Our starting design is an antibody Fv, modelled against a CARD domain-containing protein from Atlantic cod, Gadus morhua.

Target: LADLELRRVRCEFVKTVKISVIRGLLDDLLEQKVFSTEDKDSVMENERSRKDRARCLIDMVIGKGEKASRIMIASMKKKYYDLCSTLGLISSPAGVGELLP

Starting design: VH: QVQLVQSGAEVKETGESLNISCKVSGNTSGFLVISWVRQMPGNGLEWMGRIDTDDSSTNYRPSFQGHVTISADKSTSTAYLQWRSLKASDTAMYYCARVYVYRGRGLLILIIFDIWGQGTMVTVSS VL: EIVMTQSPLTLPVTPGAPASISCRSSQSLLFIDGFTYLDWYLQKPGQSPQLLIYLASNRVSGVPDRFSGSGSGTDFTLKISRVEAEDVGVYYCMQSLDNPDFGQGTRLEIK

Folding the sequences together gives this model.
């Protein structure tokens, strides 16, 4: 589940993500219609610290459903590969389920 | 073989609380994610929500948020569906299902219900 | 929420005849990874649902090859080449791109 992958990396995401990446992710999420303009503004205007903005962003994505989480992971892998490497999102997690017969 | 065994049928009155269970038995390795699915009489299937039994993180269909509580006991591999105050409209068959998650290469995340419990019939009278 | 619409809602079929069930989604189920997140379930009378087809066209092991799934984007079809008595039940499409949504079901009946 994409939302569980985001939950697993949440702590490290909050610690390490730069403000420029937060802005880039917000732009991508707006373009893909995951976030409204109001959602993007909430992250940037209602929160003051980089870490609080990171928390707001990732928690809002997780709360919007599985497709939203898939889109965030896709954006990160496409544009922010070094961040994905730092978070451990590049390797496939074993044991989430079995391959279908 | 993995099996999901649900608690027995319930006959309740409006306003009562209820807790029904879904116990997972057999060879379970890795993460275990359980969904609850409602089937009202004469109607189709409706996904209610899911829980990761390892850390109890949940995800609900918005229409069920706040009406039911999904919980789990990791030590017994059991998921629960709970009502604080039943309504007559809660009369339905309730299934639990194992969420099978295959994480493929790239962006593939296959999510299906591969194993289902036998169902728990809940009847709520006024 | 992705609205899943099935037709017909009831499908009477002569034994041995082909059957075709349609499912439409309110949004494309094709994701940027090239996969189509549409699945088919069967609920036989008095039983729990069982998975038949995943990712639009892949049969689960043990599902007879008379069942086939196809479709793209928003339009999907489940076909049964020759209906048998054991195929009776309610067929549901489900999207798995987002949090799940089921179609309203198609009741397959032998006439």
């Amino acid at each position: 589940l994409a939302d569980l992958e985001l939950r697993r990396v949440r702590c490290e995401f909050v610690k390490t993500v730069k403000i420029s990446v937060i802005r880039g992710l917000l732009d991508d999420l707006l373009e893909q219609k995951v976030f409204s303009t109001e959602d993007k503004d909430s992250v940037m205007e209602n929160e003051r610290s980089r870490k609080d903005r990171a928390r707001c962003l990732i928690d809002m994505v997780i709360g919007k459903g599985e497709k939203a989480s898939r889109i965030m992971i896709a954006s990160m892998k496409k544009k922010y590969y070094d961040l994905c490497s730092t978070l451990g999102l590049i390797s496939s997690p074993a044991g989430v389920g079995e391959l279908l017969p | 073989q993995v099996q999901l065994v649900q608690s027995g049928a319930e006959v309740k009155e409006t306003g009562e609380s209820l807790n029904i269970s879904c116990k997972v038995s057999g060879n379970t390795s890795g993460f275990l994610v359980i969904s609850w699915v409602r089937q009202m009489p004469g109607n189709g299937l409706e996904w209610m929500g899911r829980i990761d039994t390892d850390d109890s993180s949940t995800n609900y269909r918005p229409s069920f948020q706040g009406h039911v509580t999904i919980s789990a006991d990791k030590s017994t591999s059991t998921a629960y569906l709970q009502w604080r105050s039943l309504k007559a409209s809660d009369t339905a068959m309730y299934y639990c299902a194992r969420v099978y998650v295959y994480r493929g290469r790239g962006l593939l995340i296959l999510i299906i219900f591969d194993i289902w419990g036998q169902g728990t019939m809940v009847t709520v009278s006024s | 929420e992705i609205v899943m619409t099935q037709s017909p809602l009831t499908l009477p079929v002569t034994p041995g005849a082909p059957a075709s069930i349609s499912c439409r989604s309110s949004q494309s189920l094709l994701f940027i990874d090239g996969f189509t997140y549409l699945d088919w379930y069967l609920q036989k009378p008095g039983q729990s649902p069982q998975l038949l087809i995943y990712l639009a066209s892949n049969r689960v092991s043990g599902v007879p090859d008379r069942f086939s799934g196809s479709g793209s984007g928003t339009d999907f079809t489940l076909k049964i080449s020759r209906v048998e008595a054991e195929d009776v039940g309610v067929y549901y499409c489900m999207q798995s791109l987002d949090n799940p949504d089921f179609g309203q079901g198609t009741r397959l009946e032998i006439k």

Numbering runs sequentially along each chain. Every pose and outcome here is predicted by computer, and none has been measured.

The long heavy-chain CDR-H3 touches both ends of the target, around Leu1 and along the Glu98 to Leu100 tail. Heavy-chain CDR-H2 lies against the target's first helix, while light-chain CDR-L1 and CDR-L3 hold target Glu66, Lys67 and Arg70. We compare each candidate with the parent sequence, the best design so far.

We begin with heavy-chain p.Tyr100Arg + light-chain p.Tyr37Asn, a large predicted loss. In the parent, heavy-chain Tyr100 hydrogen-bonds to the backbone of target Glu98 and rests on target Leu100, while light-chain Tyr37 stacks against and hydrogen-bonds to target Arg70. With both rings gone, no reliable pose emerges.

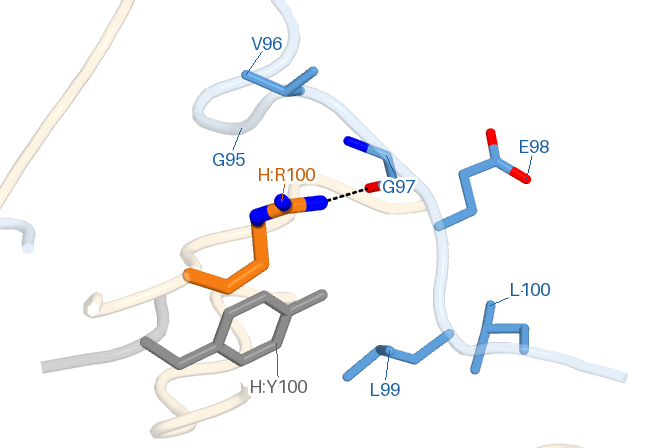
Heavy-chain p.Tyr100Arg beside target Glu98 and Leu100, with the old side chain gray, the new one orange and target residues blue. In every panel, a dashed line is a polar contact in that particular model; the text counts only contacts that most of the models share.

Heavy-chain p.Arg50Pro + p.Tyr100Thr comes out far behind in the prediction. Proline keeps the contact with target Leu1 and adds Leu4, but cannot replace arginine's salt bridges to target Asp3 and Glu66. The pose shifts, and threonine meets target Val96 instead of Glu98 and Leu100.

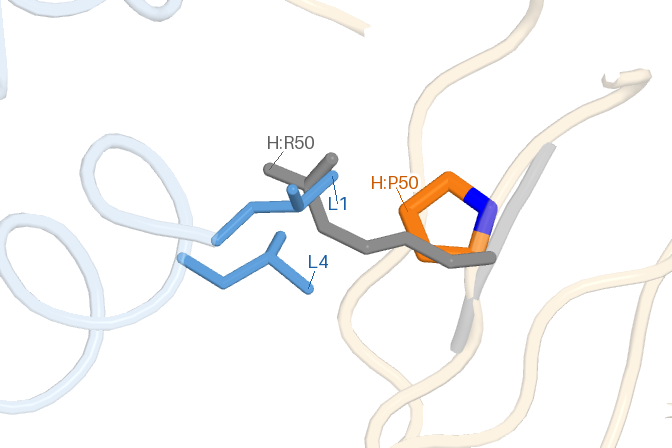
Heavy-chain p.Arg50Pro near target Leu1 and Leu4, with the old binder overlaid on the new pose.

Heavy-chain p.Asn59Ile + light-chain p.Asp98Gln gives a predicted loss. Isoleucine cannot make asparagine's hydrogen bond to target Asp3. Light-chain Asp98 bonds to the backbone of target Glu66 and Lys67, whereas glutamine lies against target Arg8 in a different pose. These polar links may help position the antibody.

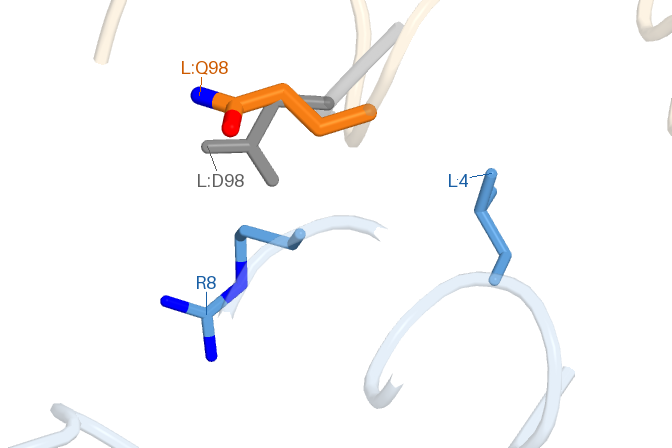
Light-chain p.Asp98Gln near target Leu4 and Arg8, with the old binder overlaid on the new pose.

With heavy-chain p.Arg103Asp + light-chain p.Tyr37Phe, the prediction again shows a loss. Arginine's salt bridge to target Glu5 gives way to two neighbouring negative charges. Phenylalanine still leans on target Arg70 but lacks the hydroxyl for a hydrogen bond. Either change could be costly.

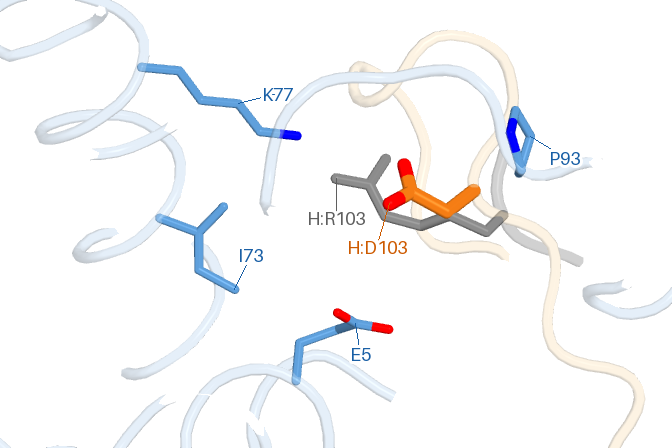
Heavy-chain p.Arg103Asp with target Glu5, Lys77 and Pro93.

Heavy-chain p.Arg103Tyr + light-chain p.Leu97Phe comes out behind in the prediction. Tyrosine touches target Glu5 and Ala94 and bonds to the Leu1 backbone, but gives up the salt bridge. Phenylalanine keeps leucine's contacts and adds packing against target Arg70, apparently without compensating.

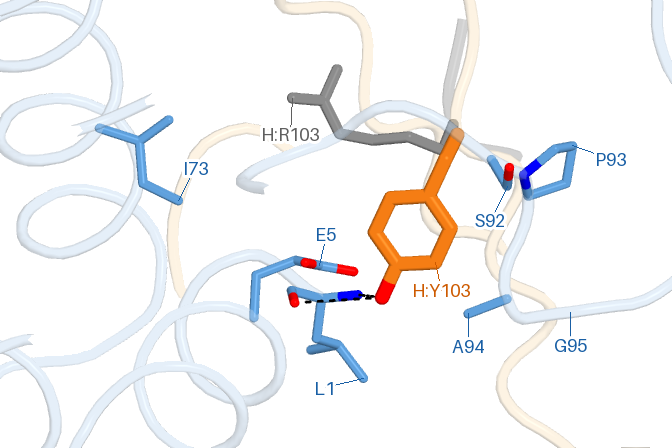
Heavy-chain p.Arg103Tyr with target Leu1, Glu5 and Ala94.

For heavy-chain p.Ser29His + p.Val101Leu, we get a predicted loss. Neither residue at heavy-chain 29 steadily touches the target, and leucine meets target Leu1 just as valine does. Light-chain Asn99 loses its bond to the target Glu66 backbone, but the contacts offer no clear explanation.

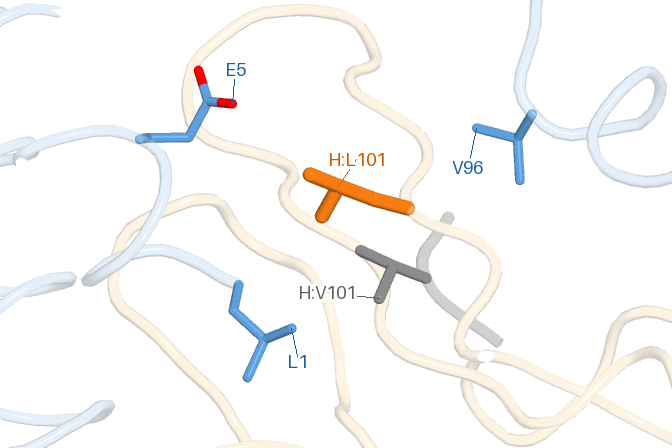
Heavy-chain p.Val101Leu with target Leu1, Glu5 and Val96.

Heavy-chain p.Phe31Val + light-chain p.Leu97Tyr falls far behind in the prediction, with no dependable pose. Heavy-chain Phe31 has no lasting target contact, while light-chain Leu97 lies against target Lys67 and bonds through its backbone to Arg70. A ring may fit poorly there, or the heavy-chain change may disturb CDR-H1.

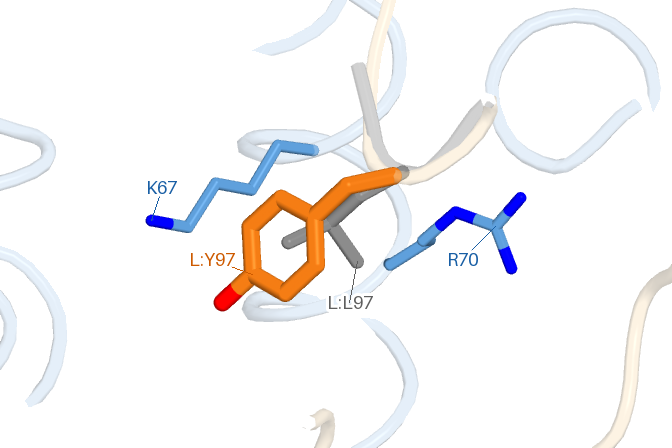
Light-chain p.Leu97Tyr near target Lys67 and Arg70, overlaid on the earlier design's pose.

A predicted loss follows from heavy-chain p.Val101Tyr + p.Arg103Asp. Tyrosine keeps valine's contact with target Leu1 and adds a hydrogen bond to Glu5, while aspartate only grazes target Ser92. Every replacement of heavy-chain Arg103 removes its salt bridge to Glu5, a plausible shared cost.

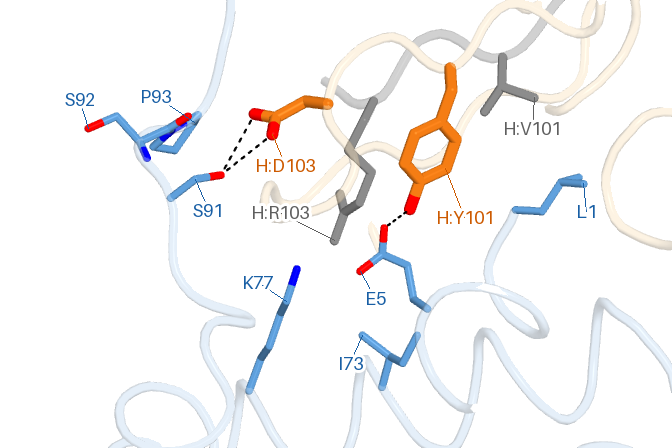
Heavy-chain p.Val101Tyr + p.Arg103Asp with target Leu1, Glu5 and Ser92.

Heavy-chain p.Tyr100Ile + light-chain p.Leu97Val is a large predicted loss. The model finds no convincing pose, so the parent's contacts with the target's tail and Lys67 have no counterpart to inspect. Arginine, threonine and isoleucine at heavy-chain 100 all accompany large losses, suggesting that tyrosine suits the tail.

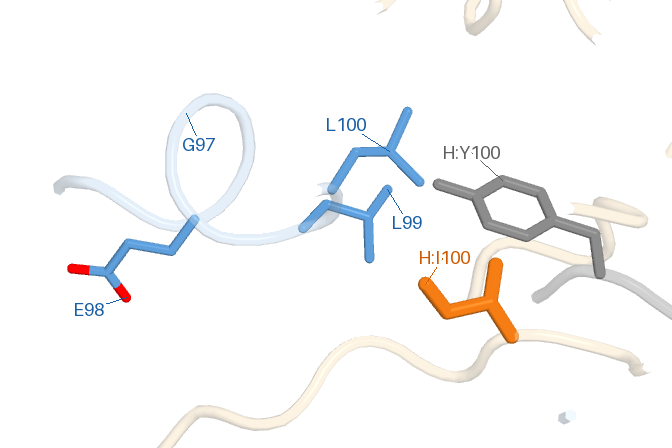
Heavy-chain p.Tyr100Ile beside target Glu98, Leu99 and Leu100.

Heavy-chain p.Gly30Leu + p.Tyr102Met also ends far behind in the prediction, its placement uncertain. In the parent, heavy-chain Gly30 makes no steady contact, and Tyr102 covers target Leu99. Flexible methionine may be a poor substitute for that flat ring.

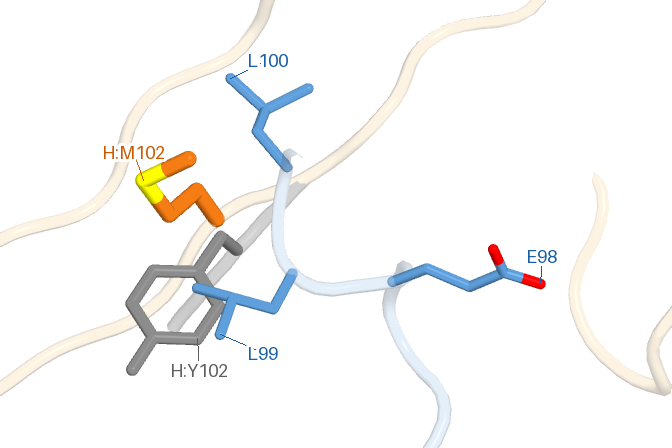
Heavy-chain p.Tyr102Met near target Glu98, Leu99 and Leu100, overlaid on the earlier design's pose.

Heavy-chain p.Gly30Met + p.Ile109Tyr yields a predicted gain. Where isoleucine packs only against target Ala2, tyrosine also reaches Leu1, Glu5 and Ile73, and the backbone bond to target Arg70 survives. Methionine, like glycine, makes no steady contact, so the ring bridging two target helices is the likelier cause, though it is not tested alone. Both mutations enter the parent sequence.

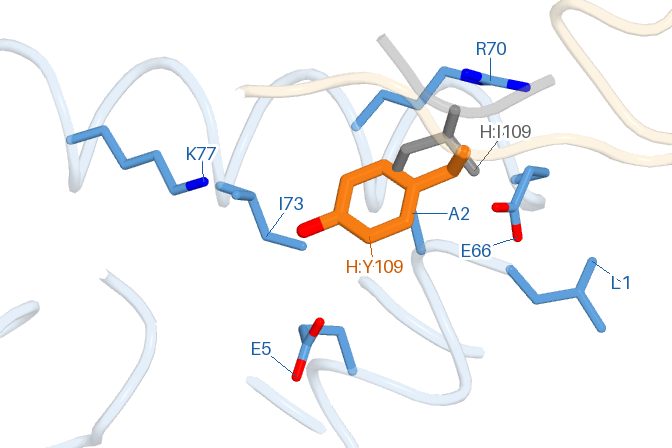
Heavy-chain p.Ile109Tyr with target Leu1, Ala2, Glu5, Arg70 and Ile73.

On that parent, heavy-chain p.Tyr102His + p.Ile112Leu produces a large predicted loss and no trustworthy pose. Heavy-chain Tyr102 spans target Gly97 to Leu99, and Ile112 touches target Leu100. A smaller, more polar ring and a differently branched side chain may both loosen the hold on this tail.

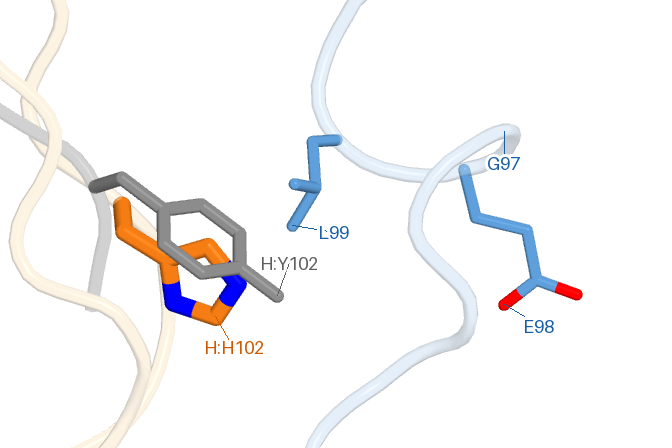
Heavy-chain p.Tyr102His beside target Gly97, Glu98 and Leu99.

Heavy-chain p.Asp52Glu + p.Tyr109Trp comes out far behind in the prediction. Glutamate touches target Leu4 as aspartate does, and tryptophan keeps tyrosine's contacts while adding packing on target Arg70. Elsewhere, heavy-chain Ser57 and Val99 lose their packing on target Arg7 and Leu1, respectively. Extra bulk may displace neighbours, but the contacts hardly explain so large a drop.

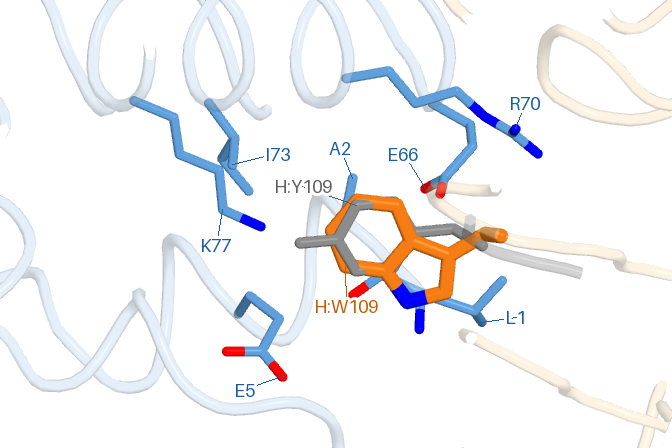
Heavy-chain p.Tyr109Trp with target Leu1, Ala2, Glu5, Arg70 and Ile73.

Heavy-chain p.Asp55Leu + light-chain p.Ser96Leu brings a large predicted loss. Heavy-chain Asp55 only brushes target Arg7, and its replacement settles on target Arg8 as the pose shifts. Light-chain 96 keeps its backbone bond to target Arg70, but heavy-chain Arg50 loses target Leu1 and Glu66. The leucines may be unsuited to these charged surroundings.

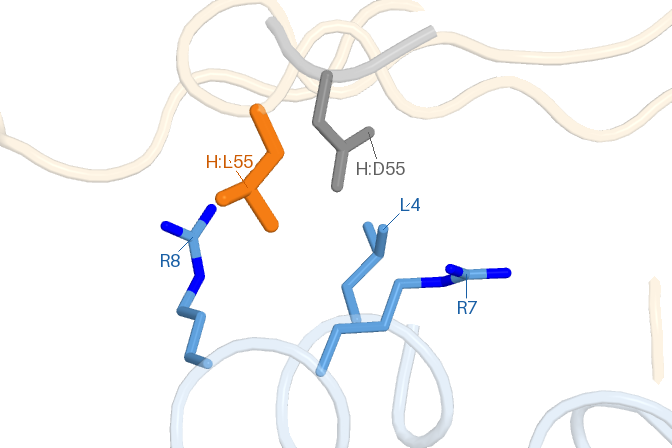
Heavy-chain p.Asp55Leu with target Leu4, Arg7 and Arg8.

For heavy-chain p.Tyr109Asn + p.Ile111Met, the predicted loss is large too. Asparagine retains only target Leu1, giving up Ala2, Glu5, Ile73 and the backbone bond to Arg70. Methionine keeps isoleucine's contact with target Leu1 but not Glu66. The smaller asparagine probably leaves this patch underfilled.

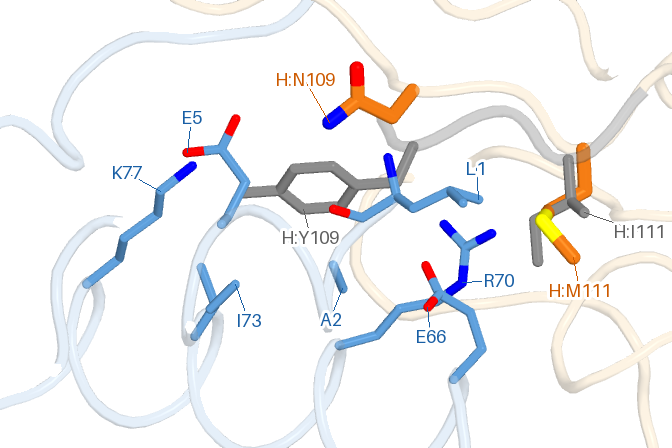
Heavy-chain p.Tyr109Asn + p.Ile111Met with target Leu1, Ala2, Glu66 and Ile73.

Heavy-chain p.Ile111Tyr + light-chain p.Asn99Asp comes out ahead in the prediction. Tyrosine meets target Leu1 and Glu66, as isoleucine does, perhaps more snugly. Aspartate gives up asparagine's bond to the target Glu66 backbone and only skims the surface. Heavy-chain Tyr100 gains a bond to the target Leu99 backbone, while heavy-chain Arg50 loses its salt bridge to Glu66. These trades leave the cause unclear, and both mutations carry forward.

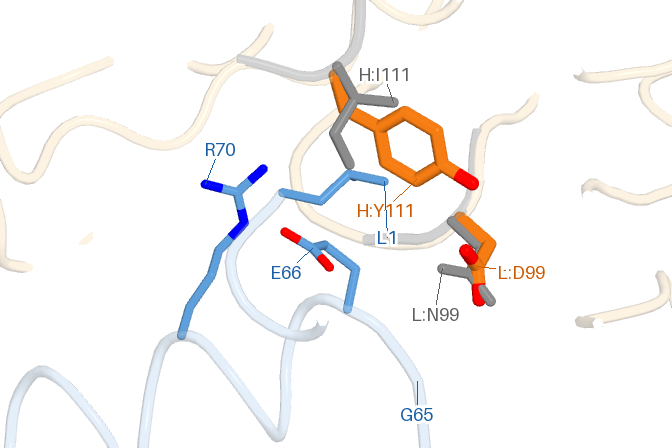
Heavy-chain p.Ile111Tyr + light-chain p.Asn99Asp with target Leu1, Gly65 and Glu66.

Heavy-chain p.Ser57Tyr + p.Leu107Ser delivers a predicted gain. Serine's hydrogen bond to target Arg7 is exchanged for a ring lying against Arg7 and Ile62. At heavy-chain 107, leucine rests on target Lys77, while serine just brushes Lys77 and Ser91. Broader packing or less exposed hydrophobic surface could be responsible. Both mutations join the parent sequence.

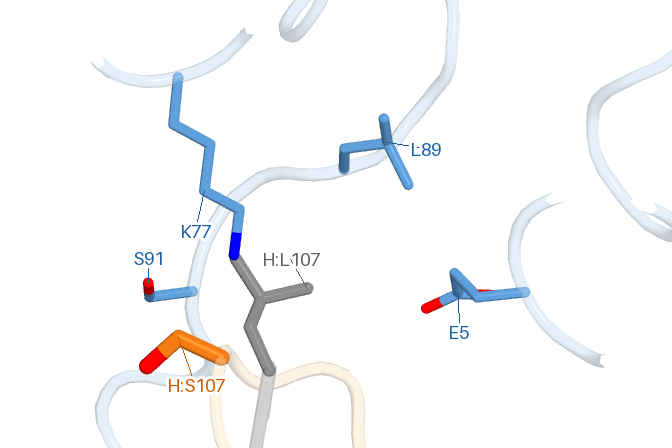
Heavy-chain p.Leu107Ser with target Lys77, Leu89 and Ser91.

Heavy-chain p.Phe113Ile + light-chain p.Val60Ala lands far behind in the prediction, without a credible pose. Neither original residue steadily touches the target, so the contacts do not explain this. Smaller side chains might weaken the antibody's internal support for its loops.

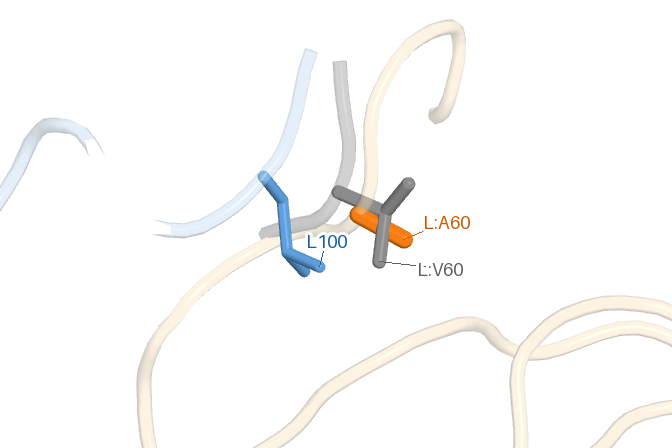
Light-chain p.Val60Ala and target Leu100, overlaid on the earlier design's pose.

The best design overall therefore carries heavy-chain p.Gly30Met + p.Ser57Tyr + p.Leu107Ser + p.Ile109Tyr + p.Ile111Tyr and light-chain p.Asn99Asp. It comes out far ahead of the start in the prediction, with a confidently modelled interface.

Final design: VH: QVQLVQSGAEVKETGESLNISCKVSGNTSMFLVISWVRQMPGNGLEWMGRIDTDDSYTNYRPSFQGHVTISADKSTSTAYLQWRSLKASDTAMYYCARVYVYRGRGSLYLYIFDIWGQGTMVTVSS VL: EIVMTQSPLTLPVTPGAPASISCRSSQSLLFIDGFTYLDWYLQKPGQSPQLLIYLASNRVSGVPDRFSGSGSGTDFTLKISRVEAEDVGVYYCMQSLDDPDFGQGTRLEIK

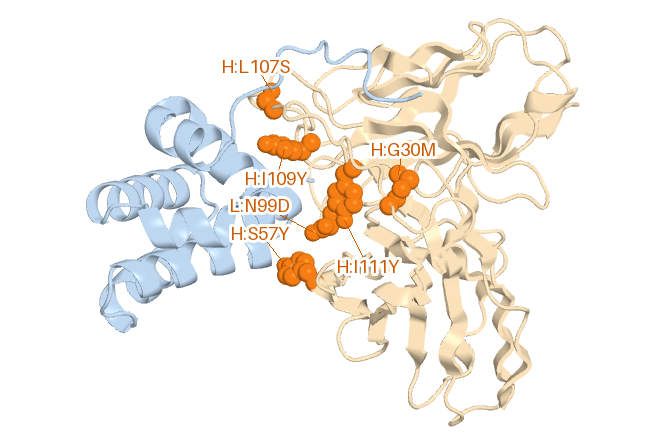
The final complex, with the target pale blue, the binder pale orange and side chains that differ from the start as orange spheres.

So what does this target want? With the caution that mutations always come in pairs, the predictions favor tyrosines on its partly hydrophobic patches: heavy-chain 109 across target Leu1, Ala2, Glu5 and Ile73, heavy-chain 111 against target Leu1 and Glu66, and heavy-chain 57 against target Arg7 and Ile62. For the target's Leu99 and Leu100 tail, they favor keeping heavy-chain Tyr100, Tyr102 and Ile112.

Around those patches, they favor complementary charges and hydrogen bonds. Heavy-chain Arg50 pairs with target Asp3, and heavy-chain Asp52 and Asp55 with target Arg7. Light-chain Tyr37, Ser96, Leu97 and Asp98 hold the stretch from target Glu66 to Arg70, largely through backbone hydrogen bonds.

The predictions argue against removing the tail-facing rings, putting tryptophan or asparagine at heavy-chain 109, or replacing light-chain Leu97. They also favor keeping heavy-chain Arg103, although it makes no steady contact in the final model. Finally, they counsel care in shrinking hydrophobic residues that may support the loops, even those that do not touch the target.